# Binding a helical surface of bleomycin resistance protein

This site on bacterial bleomycin resistance protein posed a problem of mixed chemistry. Its helices presented glycine, alanine and proline, which offer little side chain to grip, beside flexible, charged arginines. A binder had to cover the nonpolar surface without stranding charges or backbone polar groups away from water.

Target sequence: MPSSPLVPELYVSEIGRSRRFYTGVLGFALLYDRPEERFAYLVREGAALMLEQPADPARTWLAGPLEPPYGRGVNLQIAAADLGPLHAAVLAAGAPLLLPLEERWYRRDSLLLGQRQFVVQDPDGYLLRFCQDLGSRPAPDGGG

Starting design, a 63-residue minibinder: NDFDPEFQQWLKNLLEIIQEEFGKPENAAEIEEMRQQAKGVKDDAQFEAATKRMHDFMKRKSQ

The two are predicted to dock like this:
């Protein structure tokens, strides 16, 4: 039974390559697949997504031609408990980083909220924005 | 041991990260088991099982 209320489906150019990247580098786990449909359902720390290599244009839902980079105008924000080991795996694999690892703290009322994030590009160009919640701390008084 | 060299390199990368970040003596036996599992990977199913174990280990130990 799926537990996520929103599950993106990403069309990919080659299912084996993408599936290995998501599981091997990004740490998604295969929940199930349908090899005859070139389809995989992946999960990571509660986030879910689907990968499918289209076979039949009549059974593929595309808003327009599918040309690299895929997913233009979309990035997927994915929460991760600790970006450190994940970011190291991404660097070691040489995957393109559109946004290098950064840490930002920004005000919400009397608190500063912290996050770490980076944006990596998958084999077809889909942008994955991994975010780590760093919690909060008291904001400095406004005198400065 | 001719499973795609790129994916073998990804397994080595994960093991190096695991050793550097979590190589304390209390983890040594579990890390050694992951190394032996990685040496045995010859197909996609074994690759996915090995990488899942390594990523689960890192997630568990990052607390």

All structures and binding outcomes here were computed, not measured. Each mutant was made from the working design, the best so far, and compared with it. Target residues are labelled as such; all others belong to the binder.

## 1. W10->I, E48->D, T51->D

The mutant carrying W10->I, E48->D and T51->D was predicted to bind far less avidly than the starting design. W10, on helix 1, had rested against target R20, F21, V25 and A93. On helix 3, E48 had formed a salt bridge with target R19, and T51 had covered target G24. No reliable complex emerged, perhaps because a broad ring was lost while a carboxylate was placed against backbone.

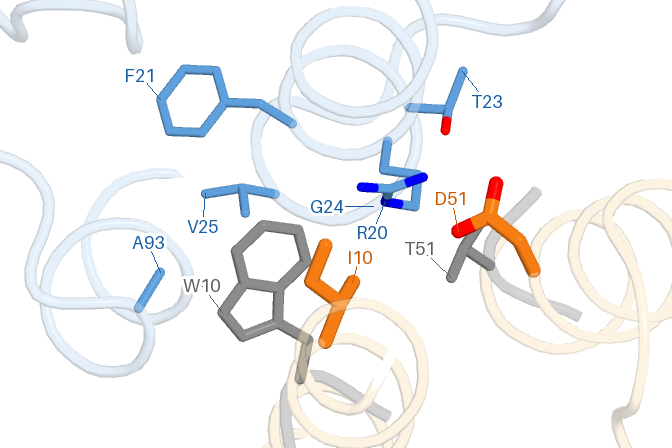
W10->I and T51->D near target R20, F21, G24, V25 and A93, with old side chains gray, new ones orange and target residues blue. Here and below, any dashes link polar atoms that lie close in one sampled model; some don't hold up in repeat predictions, and the text doesn't count them.

## 2. E48->K, K59->I

The computed outcome of E48->K and K59->I was a complex of about unchanged stability, and neither was kept. Position 48 lost its salt bridge to target R19. Position 59, also on helix 3, gave up a hydrogen bond to the backbone of target G27, but escaped the like charge of target R44 and met target P85. Losses and gains may have cancelled.

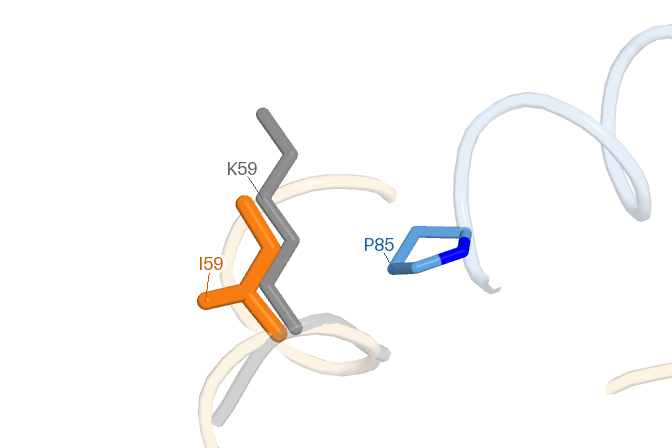
K59->I beside target P85, with the old binder laid onto the new pose.

## 3. L14->F, I17->V, T51->M

For L14->F, I17->V and T51->M, the model's call was worse. On helix 1, F14 reached target A88 and A89, but the shorter V17 gave up most of isoleucine's contact with target P85, A88 and A89. M51 still covered target G24. The added ring apparently did not make up for the other changes.

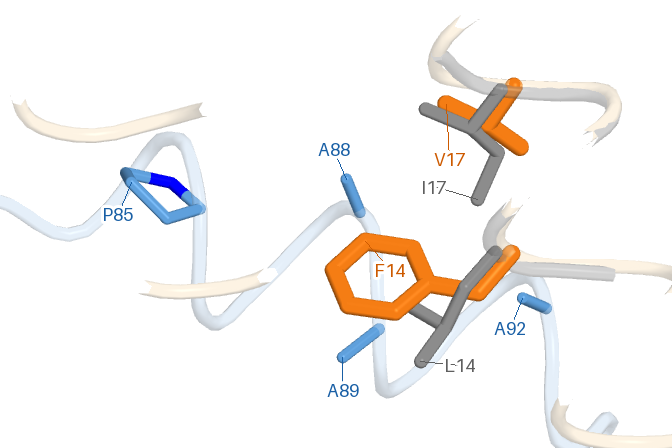
L14->F and I17->V near target P85, A88, A89 and A92, with the old binder laid onto the new pose.

## 4. F7->L, N13->Q, E48->Q

Given F7->L, N13->Q and E48->Q, the model expected greatly diminished binding. On helix 1, F7 had lain against target R20, and N13 had hydrogen-bonded to the backbone of target A92. These modest-looking substitutions removed a ring, lengthened an amide side chain and neutralized the partner of target R19. The mutant could not be placed with confidence, and their separate costs remained unknown.

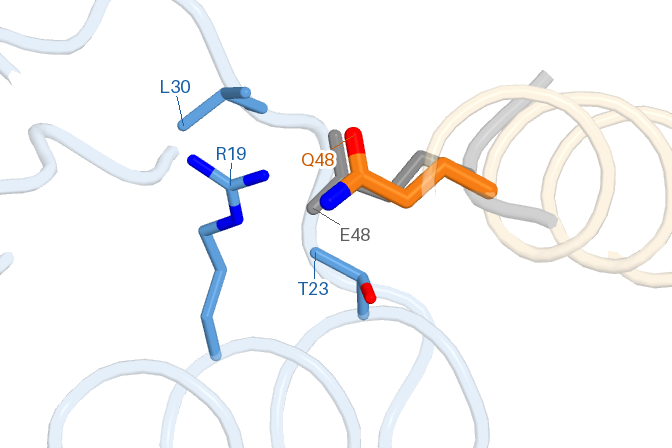
E48->Q near target R19, T23 and L30.

## 5. N13->W, T51->V, K59->R

Modeling suggested that, upon N13->W, T51->V and K59->R, the binder lost much of its affinity. W13 still touched target A92 and V51 still covered target G24, but the hydrogen bonds from positions 13 and 59 to the target backbone disappeared. R59 also kept a positive charge near target R44. Losing those bonds without relieving the repulsion plausibly contributed.

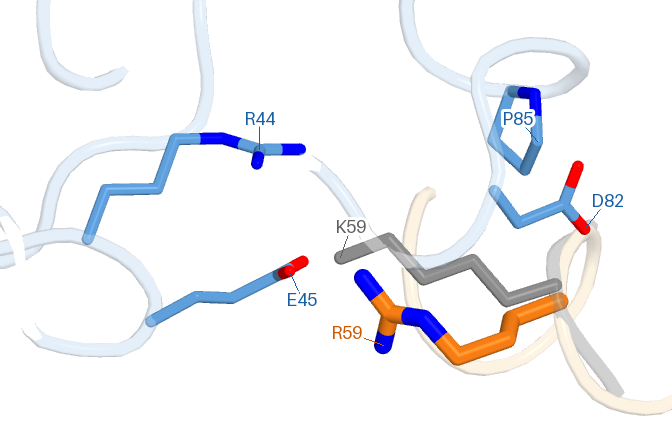
K59->R near target R44, E45, D82 and P85, with the old binder laid onto the new pose.

## 6. F7->L, N13->R, F22->W

What F7->L, N13->R and F22->W produced was weaker predicted binding. L7 still met target R20, and R13 preserved the bond to the backbone of target A92. The clearest loss lay farther along helix 1, where F22 had touched target P85 and W22 found no steady partner. New contacts elsewhere, including L14 with target A92, apparently did not compensate.

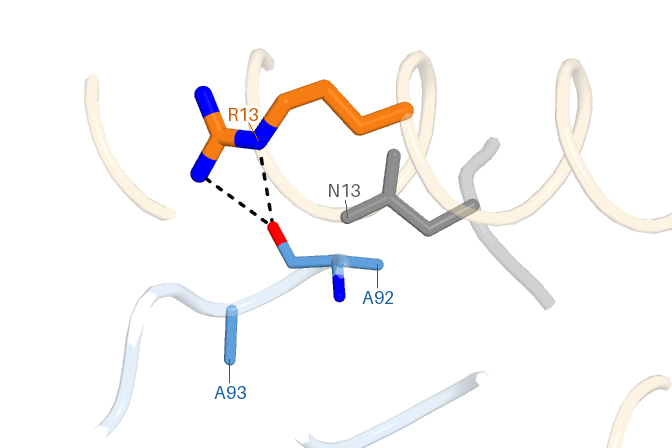
N13->R beside target A92 and A93.

## 7. F47->M, T51->E, H55->M

The mutant carrying F47->M, T51->E and H55->M was expected to bind far less avidly. All three original residues had faced target G24 from helix 3: F47 and T51 lay against it, and H55 hydrogen-bonded to its backbone. No dependable pose was found. Methionine's side chain could not replace that bond, and glutamate may have been costly to bury over glycine.

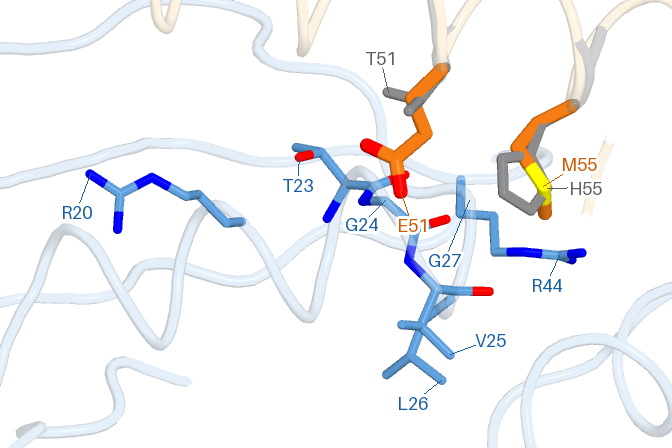
H55->M and T51->E near target T23, G24, V25 and G27, with the mutant laid onto the earlier design's pose.

## 8. F47->L, E48->K

The computed outcome of F47->L and E48->K was a strongly destabilized complex. F47 had spanned target R20 and G24, and E48 had paired with target R19; the mutant's own contacts were too uncertain to read. Because E48->K had been tolerated in mutant 2, suspicion fell on the lost ring, although K59->I might have masked a cost there.

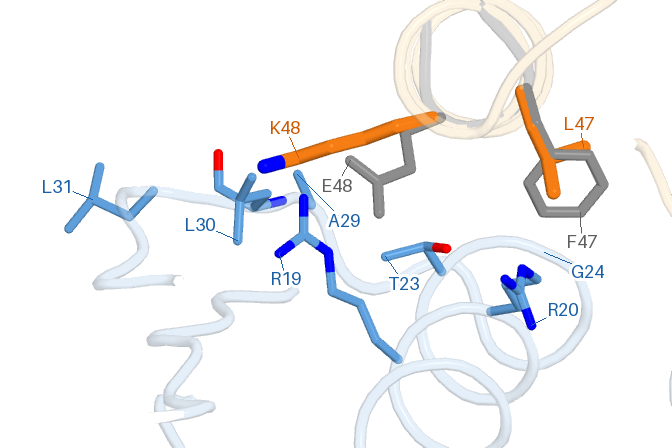
E48->K and F47->L near target R19, R20, T23 and G24, with the mutant laid onto the earlier design's pose.

## 9. L14->Y, F47->L

For L14->Y and F47->L, the prediction was far worse. Y14 spread over target A88, A89 and A92, but L47 lost target G24 while keeping target R20, and E48 slipped off target T23. As in mutant 3, a ring at 14 added contacts within a poorer design. This second setback with L47 suggested that leucine could not stand in for a flat aromatic face.

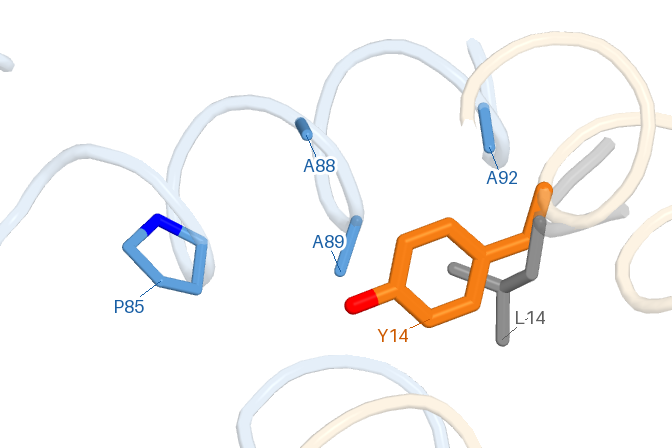
L14->Y near target P85, A88, A89 and A92, with the old binder laid onto the new pose.

## 10. F7->L, E48->A, H55->Y

Given F7->L, E48->A and H55->Y, the model expected sharply diminished binding. The ring against target R20, the salt bridge to target R19 and the histidine bonded to target G24 were all replaced at once. Without a trustworthy pose, the loss could not be assigned to any one substitution.

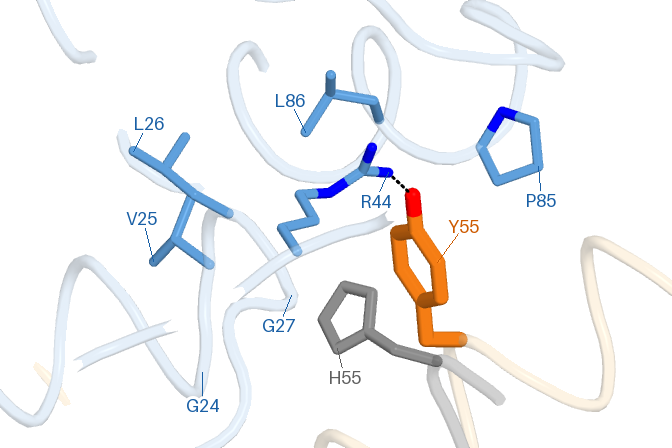
H55->Y near target G24, V25, G27, P85 and L86.

## 11. F7->Q, F47->D

Modeling suggested that, upon F7->Q and F47->D, the binder lost a great deal of affinity. Both phenylalanines had leaned on target R20, one from each contacting helix. Aspartate can in principle pair with arginine, but no convincing complex formed, which suggested that this arginine was better treated as a surface for rings at these positions.

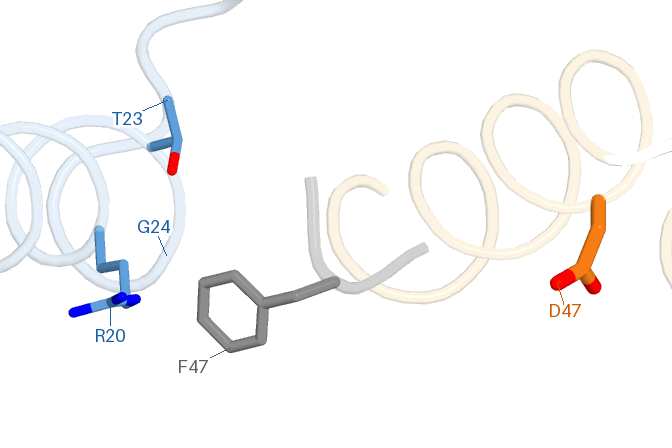
F47->D near target R20, T23 and G24, with the mutant laid onto the earlier design's pose.

## 12. W10->D, N13->M

What W10->D and N13->M produced was much weaker predicted binding. A small charged group replaced the ring that had covered target F21, V25 and A93, and methionine lacked the amide that had bonded to target A92. Either change could have undermined the hold of helix 1, and the model settled on no clear pose. The starting sequence remained the working design.

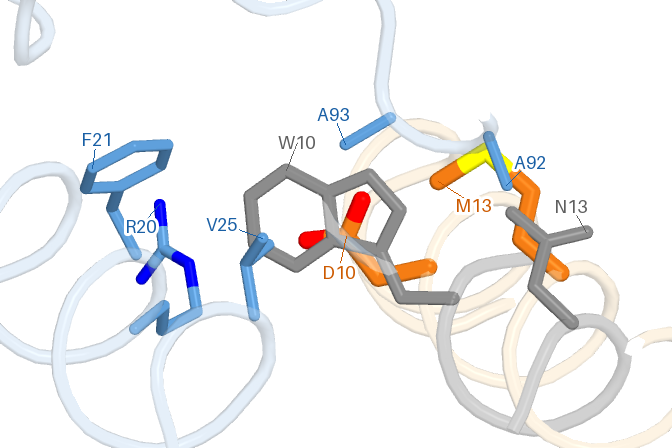
W10->D and N13->M near target R20, F21, V25, A92 and A93.

## 13. I17->F, F47->Y, K59->A

The mutant carrying I17->F, F47->Y and K59->A was predicted to bind more avidly, and became the working design. Y47 kept a ring against target R20 and G24 while adding a hydrogen bond to the backbone of that arginine. A59 surrendered the bond to target G27 but removed the positive charge near target R44. F17 touched only target A88, while L14 gained target A92. The new bond and the relieved repulsion were plausible contributors, though neither was isolated.

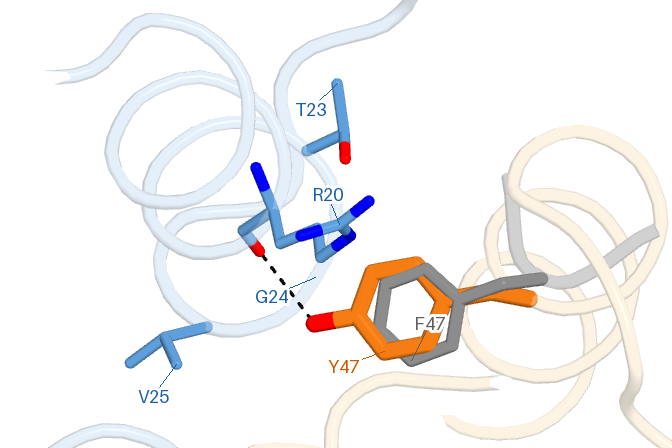
F47->Y near target R20, T23, G24 and V25.

## 14. F17->I, H55->Y

The computed outcome of F17->I and H55->Y was a more stable complex, and both were carried forward. The restored I17 met target A88 and A92. H55 had bonded to target G24 and touched target G27; Y55 instead bonded to the backbone of target V25 and lay against target G27, P85, L86 and A89. Tyrosine seemed long enough to join both target helices while still satisfying backbone. Its presence in mutant 10 showed how much an outcome could depend on the accompanying residues.

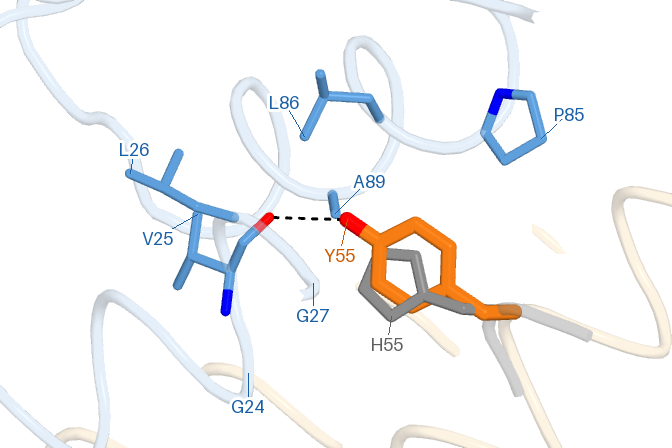
H55->Y near target G24, V25, G27, P85, L86 and A89.

## 15. I17->Y, Y47->F, T51->I

For I17->Y, Y47->F and T51->I, the model's call was far worse. Reverting position 47 removed the hydroxyl available to the backbone of target R20, yet phenylalanine had supported a defined complex earlier, and this mutant had none. Added bulk at 17, facing target A88 and A92, or at 51, over target G24, may therefore have held the helices apart.

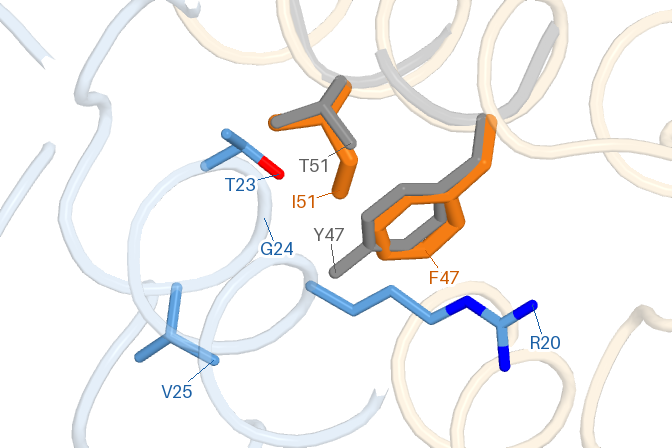
Y47->F and T51->I near target R20, T23, G24 and V25.

## 16. F7->V, Y47->D, E48->R

Given F7->V, Y47->D and E48->R, the model expected severely diminished binding. In the working design, F7 contacted target R17, R20 and F21, Y47 covered target R20 and G24, and E48 paired with target R19. Stripping two rings and facing an arginine with another arginine probably left little to hold this cationic patch, and no reliable pose was obtained.

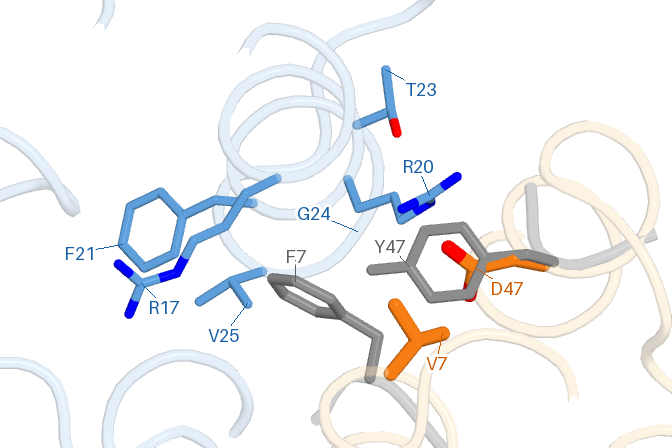
Y47->D and F7->V near target R17, R20, F21 and G24, with the mutant laid onto the earlier design's pose.

## 17. F3->E, Y47->D, T51->S

Modeling suggested that, upon F3->E, Y47->D and T51->S, the binder's affinity fell steeply. F3, in a loop, and Y47 had both rested on target R20, while T51 had covered target G24. The mutant's placement was uncertain. Once again acids seemed unable to replace rings around this arginine, despite their complementary charge.

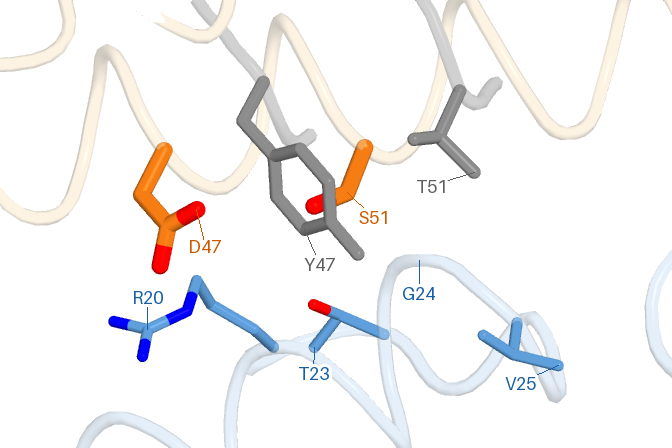
Y47->D and T51->S near target R20, T23, G24 and V25.

## 18. W10->F, A45->K, A50->L

What W10->F, A45->K and A50->L produced was tighter predicted binding, and all three were kept. By this stage W10 lay against target G24, V25, A89, A92 and A93. F10 retained all that packing but lost a hydrogen bond to the backbone of target A89. Positions 45 and 50, on helix 3, had no lasting target contact before or after. The contacts did not explain the gain; an effect on the binder's own fold was one possibility.

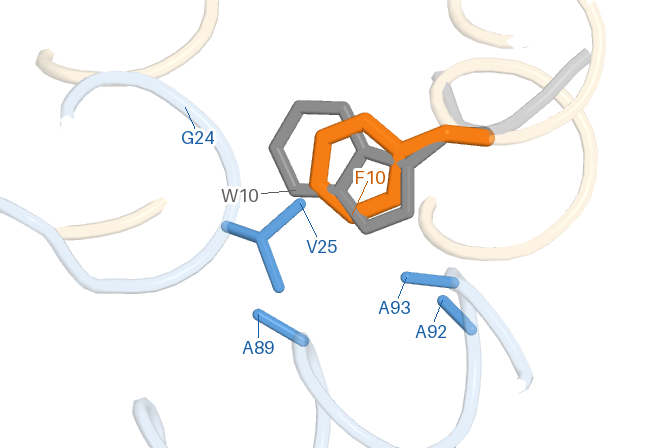
W10->F near target G24, V25, A89, A92 and A93.

## What the target asked of a binder

Mutant 18 was the best design overall, with a confidently modelled interface and far better predicted binding than the start. It carried W10->F, A45->K, F47->Y, A50->L, H55->Y and K59->A.

Final sequence: NDFDPEFQQFLKNLLEIIQEEFGKPENAAEIEEMRQQAKGVKDDKQYEALTKRMYDFMARKSQ

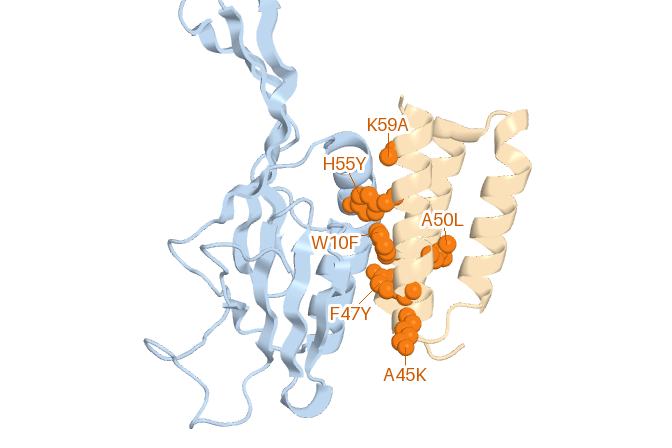
The final complex, with the target pale blue, the binder pale orange and side chains that differ from the start as orange spheres.

The predictions favored aromatic rings laid over the target's small residues and backbone. F10 and Y55 each spanned both target helices, and Y47 covered target R20 and G24. Both tyrosines also hydrogen-bonded to target backbone, as did N13. Aliphatic L14, I17 and M58 lined the stretch from target P85 to A92, while compact, uncharged T51 sat over target G24. The arginines were met by both rings and acids: F3 and F7 lay on target R20, D4 and D44 formed salt bridges with it, and E6 and E48 paired with target R17 and R19, respectively.

Because substitutions always came in groups, the lessons for single positions remained inferences. On that footing, the predictions favored keeping rings at 7, 10 and 47, with tyrosine at 47 and 55. They argued against acids at 10, 47 or 51, leucine at 47, side chains at 13 that lost the backbone bond, and a positive charge at 59 beside target R44.